Fitting a minibinder to a thioredoxin domain-containing protein from Burkholderiales

A methionine on a target loop sits in the middle of this site, with arginines to one side and a proline and leucines to the other. The target is a thioredoxin domain-containing protein from Burkholderiales, possibly just one domain of it, and the binder is a 75-residue helical miniprotein.

Target sequence: MLSLCAPLAAALEIVPFSAEALAQAQRADAPIALHFHSKSCGTCRLQAKAFEAMRADTGLALTLLVVDFDEDRETSRAFRVMAPGALIVLRGSVERARLLGVVEPERLRAALRSAL

Starting binder: NPESRRLLRRIRSRIRRLRRRARRARPSRRREFEEMLEAFAEEVEEAEENGASEEILEHFLQSLQEIAEELEEAN

The predicted pose of the binder on its target:
């Protein structure tokens, strides 16, 4: 019934990191982002709050994968991330943006858009 | 800000010391640590350019401590 009113399909999707989700986006040459998050990181909490608010932005159609910085050192190492609070934005396999420790929503949004 | 500059100097100094220790590591582990520390140095430069907070810079120091422990265990 409601498939014609599905702006939710065009919204930012925030999900836990999985290697399969990343590989799928790479195969599809799709936009995808990684947020490296630690529970002990206040910067990360501010960034997560900003991303959650961005779910209302219907033009921000990509998946944000949340990497657990404390438990997934392998993924952090693969992306050369040495501290939490990093945002890496990709189109397929091409890195379009990398922000480290940025909390301003406008800068975060611009980075996400760089892959669209 | 002066505290961020102080932290960055500490981070860079520790990277230099760890690079020297890595050169003395067993040959089988030397390349691994040297490449990791080079990538770390590049990440620090990016963080400075992005205006990373003192909190984030302090996490760099914690990560360097973890690398130091790994390097000691590898020897």
């Amino acid at each position: 019934m409601l498939s014609l009113c599905a702006p939710l399909a065009a919204a930012l999707e925030i999900v836990p990191f999985s290697a399969e989700a990343l590989a799928q986006a790479q195969r599809a040459d799709a936009p995808i982002a990684l947020h490296f998050h630690s529970k002990s990181c206040g910067t990360c909490r501010l960034q997560a709050k900003a991303f959650e608010a961005m779910r209302a932005d219907t033009g921000l159609a990509l998946t944000l994968l949340v990497v657990d910085f404390d438990e997934d050192r392998e993924t952090s190492r693969a992306f050369r991330v040495m501290a939490p609070g990093a945002l890496i934005v990709l189109r397929g396999s091409v890195e379009r943006a990398r922000l480290l420790g940025v909390v301003e929503p406008e800068r975060l949004r611009a980075a996400l858009r760089s892959a669209l | 800000n002066p505290e961020s500059r102080r932290l960055l100097r500490r981070i860079r100094s520790r990277i230099r010391r760890l690079r020297r220790r890595a050169r003395r590591a067993r040959p089988s582990r030397r390349r691994e640590f040297e490449e990791m520390l080079e990538a770390f140095a590049e990440e620090v430069e990016e963080a400075e350019e992005n205006g990373a907070s003192e909190e984030i810079l302090e996490h760099f120091l914690q990560s360097l401590q973890e690398i130091a422990e790994e390097l000691e265990e590898a020897n």

All structures and outcomes here come from computation, and none is measured in an experiment. At the start, the binder's second and third helices lie against the target, and both touch that methionine, M82. Each round makes one or more substitutions in the reference, the best design so far, and they are carried forward only if the variant improves on it. Residues belong to the binder unless identified as the target's.

Round 1. Judged against the starting design, the E43→Q/Q62→R variant's predicted hold on the target is firmer. E43, in helix 2, forms a salt bridge with target R98 and rests against target M82 and L100. Q43 keeps only the M82 contact but adds hydrogen bonds to the backbone of target R80 and M82. An amide can donate hydrogen bonds where a carboxylate cannot, which may explain the gain, although the two substitutions are not tested apart. Position 62 has no lasting contact in either form. Nearby, N50 gains a hydrogen bond to target R107. This variant becomes the reference.

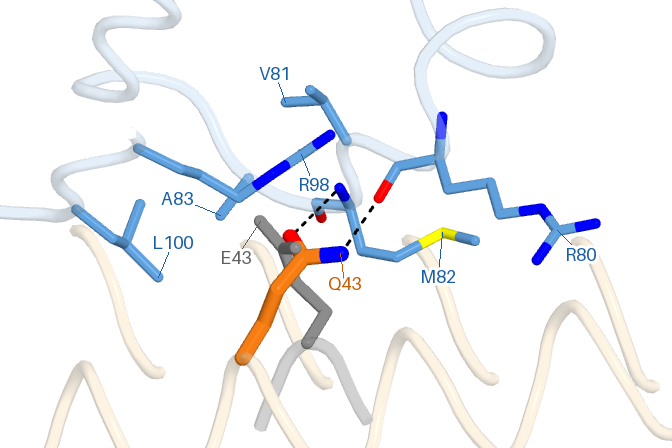
E43→Q near target R80, M82, R98 and L100, with the old side chain in gray, the new one in orange and target residues in blue. Dashes in these pictures mark polar contacts in a single prediction; some don't hold up in repeat predictions, and the text doesn't count them.

Round 2. The predicted consequence of M36→V is weakened binding. M36 extends from helix 2 to target R77 and M82, whereas valine loses R77 and only grazes target R80 and M82. The short, branched side chain probably lacks the reach needed here, and M36 stays.

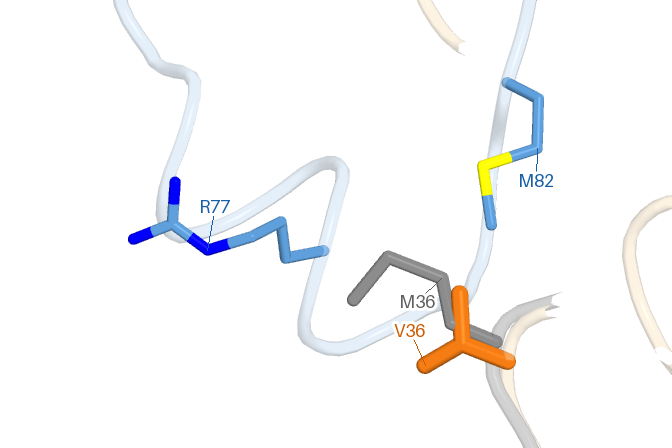
M36→V beside target R77 and M82.

Round 3. Where E48→R is made, the binder's computed affinity slips. Neither side chain at this helix 2 position engages the target consistently, so the contacts do not explain the loss. E48 stays.

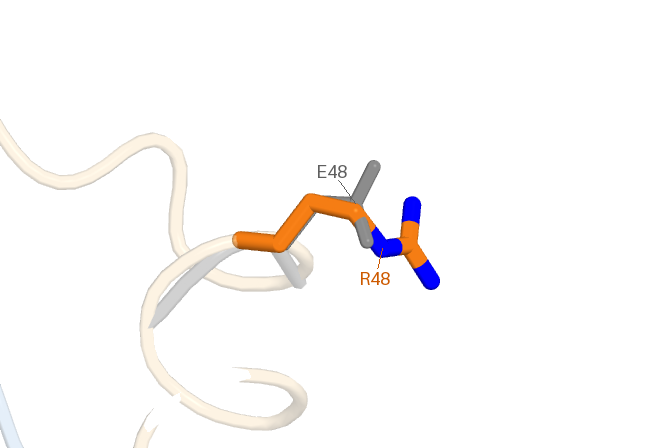
E48→R, with no target residue close enough to be drawn.

Round 4. Compared with the reference, E35→R/E66→K is predicted to hold the target more loosely. E35 in helix 2 pairs with target R80, and E66 in helix 3 pairs with target R73 and R77. The substitutions replace these salt bridges with positive charges close to R80 and R73. Repulsion is the likely cause, though its division between the two positions is unknown. Neither is kept.

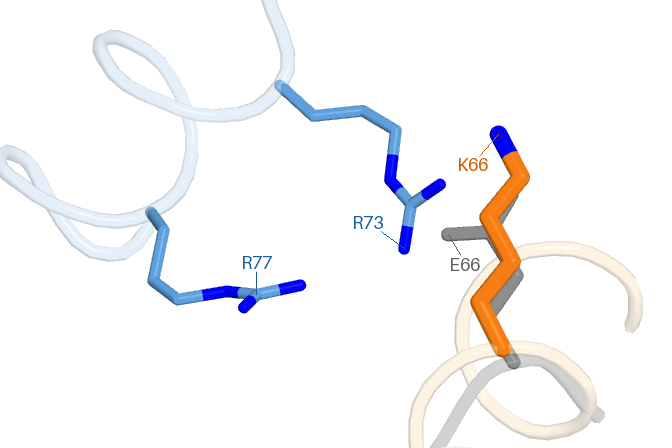
E66→K beside target R73 and R77.

Round 5. The modelled consequence of E66→L/E70→I is greatly weakened binding. In the reference, these helix 3 glutamates form salt bridges with target R73 and R77. The variant cannot be placed reliably on the target, so its contacts are unknown. Removing both acids at once plausibly leaves the helix with no charge to match those arginines. The pair is discarded.

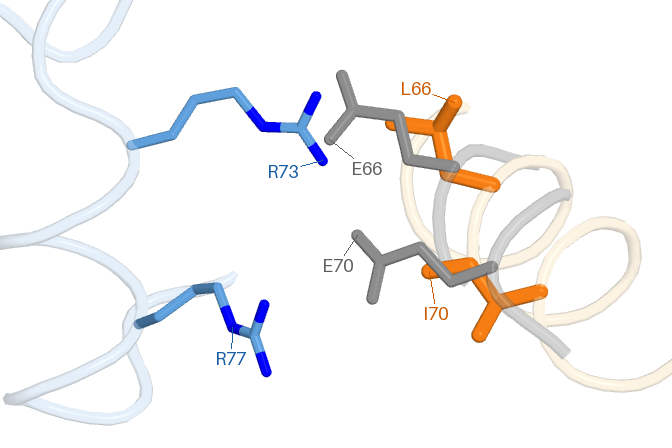
E66→L/E70→I with target R73 and R77.

Round 6. With E55→Q/H59→N, expected affinity falls steeply. Early in helix 3, E55 touches target C41 and hydrogen-bonds to the backbone of target G42, while H59 lies against target A83 and P84. No trustworthy arrangement emerges for the variant. Glutamine may be a weaker partner for that backbone, and asparagine offers no ring to cover the proline, but either could be responsible. The reference stands.

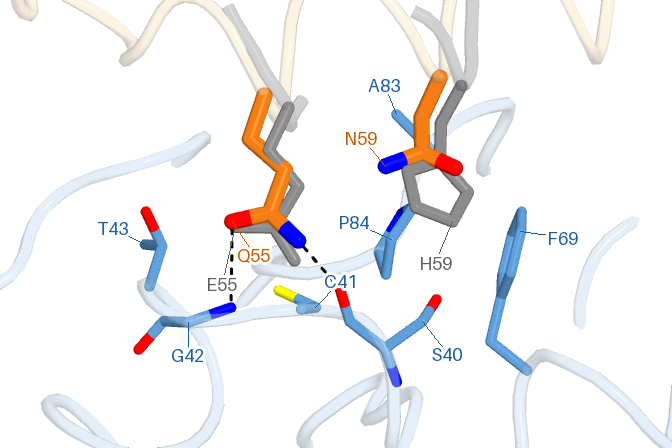
E55→Q/H59→N near target C41, G42, A83 and P84.

Round 7. Against the reference, the F40→E/E70→L variant's predicted hold is far looser. F40, in helix 2, leans on target M82, and E70 pairs with target R77. Again the variant's position on the target is uncertain. A charge beside the nonpolar methionine could be costly, as could the missing salt bridge. Both substitutions are dropped.

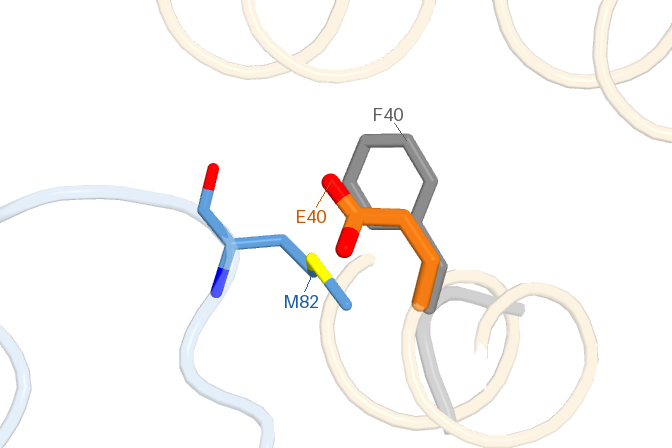
F40→E beside target M82, with the variant laid onto the earlier design's pose.

Round 8. The computed consequence of I56→L/E66→H is essentially preserved binding. I56, in helix 3, touches target T43 and P84; leucine keeps only P84, and S53 loses its hydrogen bond to target T43. H66 still lies along target R73 but makes none of E66's salt bridges. E70 picks up a bridge to that arginine, perhaps compensating in a way that round 5 does not allow. A tie leaves the reference unchanged.

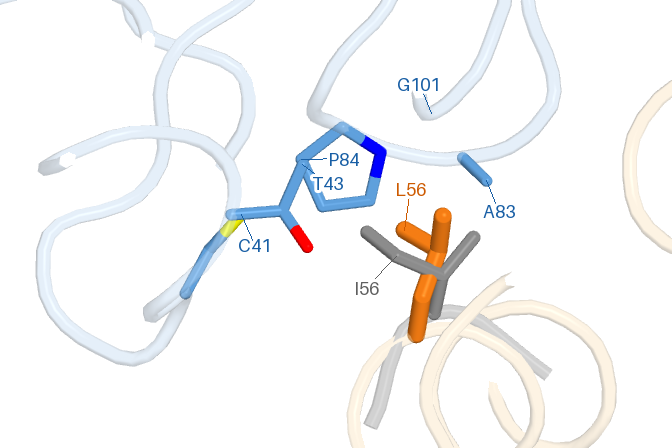
I56→L near target T43, A83 and P84.

Round 9. Where Q43→W/H59→D is made, predicted affinity drops. The bulky tryptophan lies against target R98 and L100, giving up glutamine's hydrogen bonds to the backbone of target R80 and M82. D59 leaves target A83 and P84 to hydrogen-bond with target G42 and T43. The whole binder shifts, with F60 and S63 losing their packing against target M82, and I56 against target P84. The new contacts apparently do not repay these central losses, and the variant is set aside.

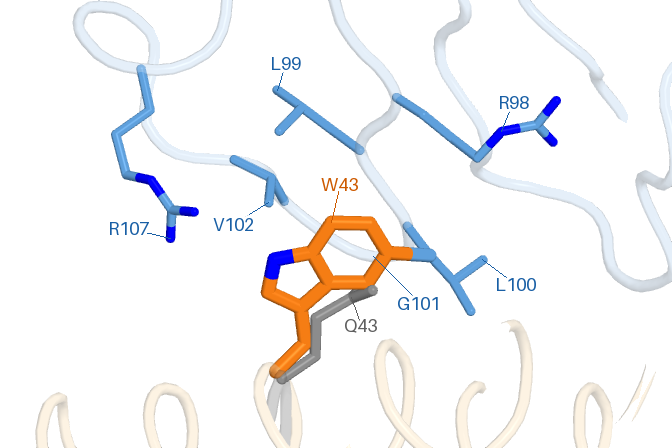
Q43→W near target R98 and L100, with the old binder laid onto the new pose.

Round 10. Relative to the reference, H59→F has a firmer modelled hold on the target. Phenylalanine keeps histidine's contacts with target A83 and P84 and also reaches target F69. These neighbors are all nonpolar, so a larger ring without polar nitrogens probably suits them better. Because this substitution is made alone, the gain can be assigned to it. F59 joins the reference.

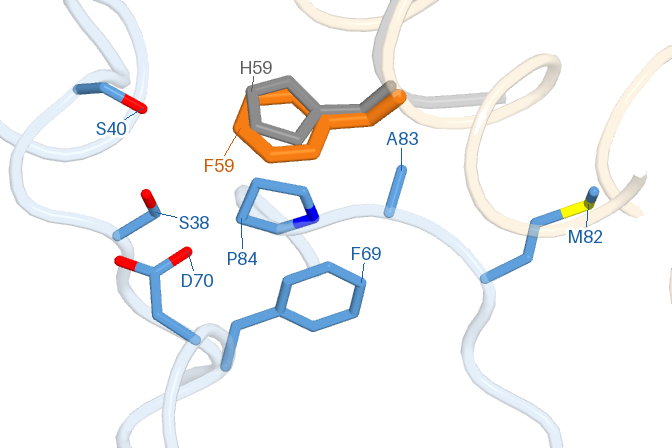
H59→F among target F69, A83 and P84.

Round 11. The predicted consequence of E35→D/F40→A is greatly strengthened binding. The shorter D35 only brushes target R80, losing the salt bridge, while A40 still touches target M82. Elsewhere, I67 now reaches target M82 and I56 reaches target L100, although F60 leaves target A83 and S63 loses a hydrogen bond to target R73. Removing the bulky ring may let the helices settle more closely around the methionine, but neither substitution is tested alone. Both enter the reference.

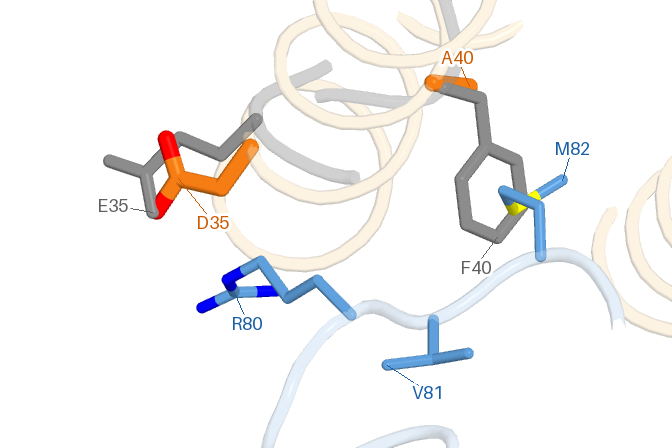
E35→D/F40→A beside target R80, V81 and M82.

Round 12. With M36→L, the binder's expected affinity is about the same. Leucine retains methionine's contact with target R77 and adds target R80. Together with round 2, this suggests that the position needs a side chain long enough to meet R77, which leucine is and valine is not. With no clear gain, M36 remains.

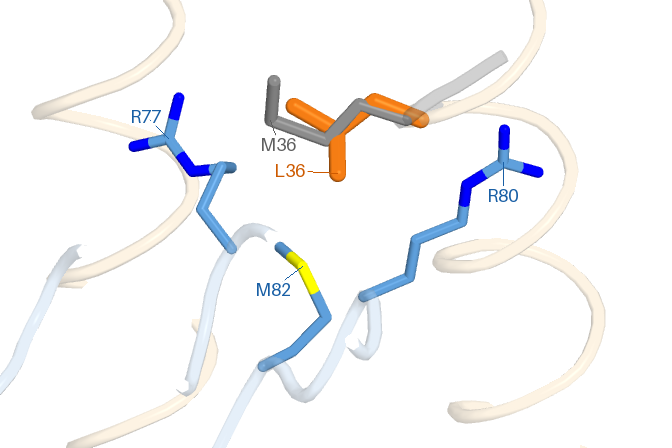
M36→L near target R77, R80 and M82.

Round 13. Judged against the reference, the S53→G/E70→V variant's computed hold is looser. S53, in the loop before helix 3, hydrogen-bonds to target T43, and E70 pairs with target R77. Neither replacement maintains a contact. M36 also lets go of target R77, and N50 of target R107. The lost polar interactions probably outweigh some new packing along helix 2, and the variant is not kept.

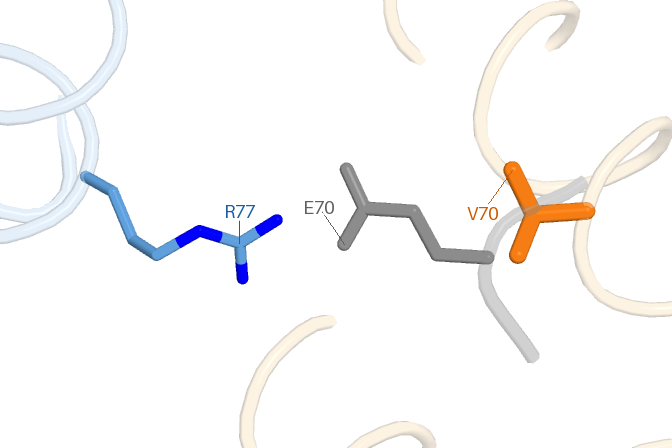
E70→V beside target R77.

Round 14. The modelled consequence of A25→L/I56→M is weakened binding. Position 25 is in a loop and has no regular contact either way. M56 keeps isoleucine's contacts with target T43 and L100 but trades target P84 for G85 and G101. S53 and E55 lose hydrogen bonds to target T43, and F60 leaves target L100. The longer side chain may unsettle its neighbors, though an indirect effect of L25 cannot be excluded. The reference stands.

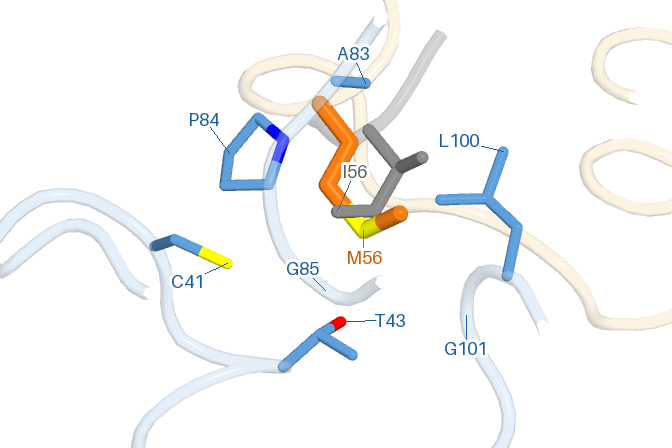
I56→M near target T43, P84, G85, L100 and G101.

Round 15. Where E46→N is made, predicted affinity declines. E46, in helix 2, rests against target L99. Asparagine instead hydrogen-bonds to the backbone of target R98 and L100, while N50 loses its own bond to that L100 backbone. The new bonds seem to displace an existing one and sacrifice packing too, so E46 stays.

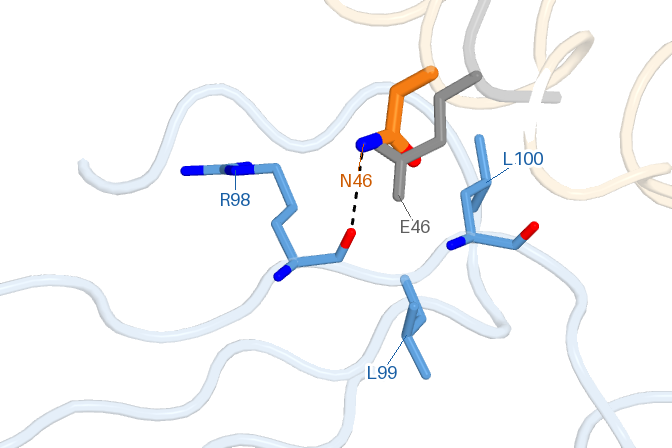
E46→N along target R98, L99 and L100.

Round 16. Compared with the reference, S63→Q has a much looser predicted hold. From the middle of helix 3, S63 touches target M82 and hydrogen-bonds to its backbone. Glutamine keeps the packing and adds target F69, but loses the hydrogen bond. Serine's short reach probably sets its hydroxyl just where the backbone needs it, whereas glutamine carries a polar group into nonpolar surroundings. S63 stays.

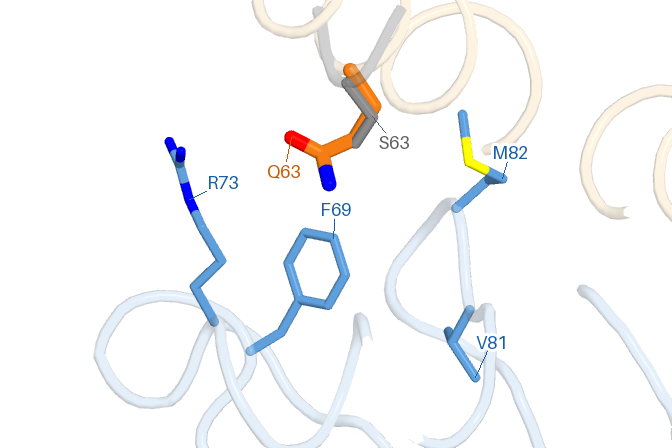
S63→Q near target F69, R73 and M82.

Round 17. The expected consequence of E58→R/N75→Q is little change in binding. Position 58 in helix 3 and position 75 at the chain's end form no persistent target contacts before or after, which fits the neutral result. Neither is carried forward.

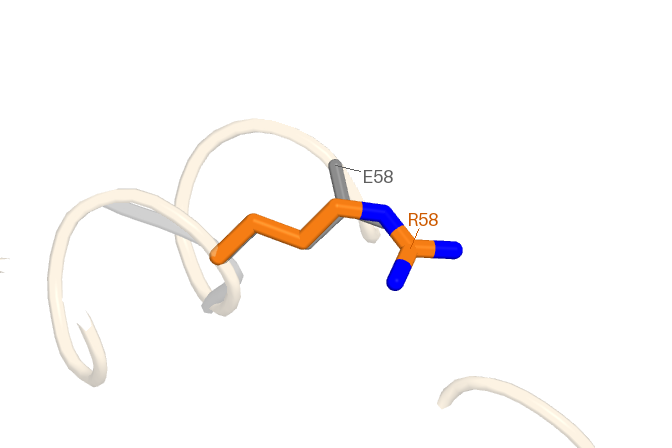
E58→R, with no target residue near enough to be shown.

Round 18. With I56→M/I67→L, computed affinity slips. As in round 14, M56 exchanges target P84 for a contact with target G101, and S53 loses its bond to target T43. L67, in helix 3, gives up isoleucine's contact with target M82 and only skims target R77. Two losses with different partners cast suspicion on M56, though L67 may contribute here. Both isoleucines remain.

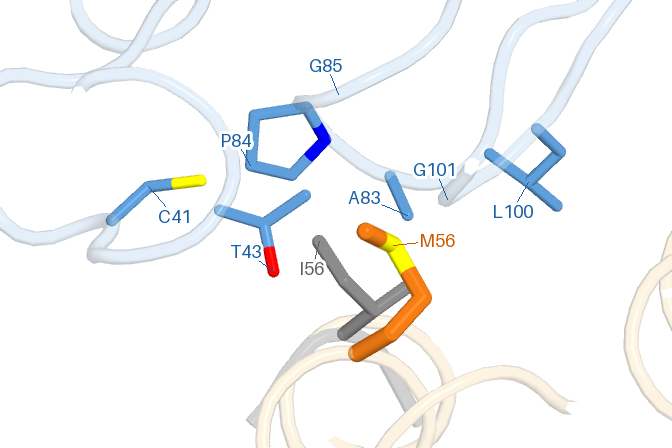
I56→M among target T43, P84, L100 and G101.

The best design is the one from round 11, carrying E35→D/F40→A/E43→Q/H59→F/Q62→R. It is predicted to bind far better than the starting design, and its interface is modelled with confidence.

Final binder: NPESRRLLRRIRSRIRRLRRRARRARPSRRREFEDMLEAAAEQVEEAEENGASEEILEFFLRSLQEIAEELEEAN

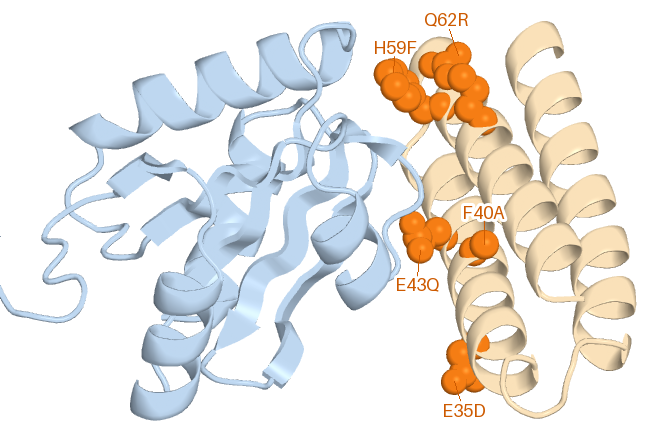
The final complex, with the target in pale blue, the binder in pale orange and side chains that differ from the start as orange spheres.

The predictions favor a binder that encloses target M82 and bonds to the backbone around it. A40, F60, L64 and I67 surround the side chain, while Q43 and S63 supply the hydrogen bonds. A small nonpolar residue at 40 and glutamine at 43 are favored, though each arrives with a second substitution. Position 63 favors serine strongly over the longer glutamine.

Next to this center, the predictions favor phenylalanine at 59 against target F69, A83 and P84, and isoleucine or perhaps leucine at 56 to cover the proline. At the edges, they favor keeping S53 and E55 by target G42 and T43, and E46 and N50 by target L99, L100 and R107. Target R73 and R77 are best met by acids such as E66 and E70, with methionine or leucine at 36 lying against R77.

The choices to avoid, by these predictions, include positive charges facing the target's arginines, removing both acids at 66 and 70, valine at 36, asparagine at 46 and the unexplained arginine at 48. Variants with a charge at 40, tryptophan at 43, methionine at 56, a small polar residue at 59 or a nonpolar one at 70 also fare worse, although each is seen only alongside another substitution.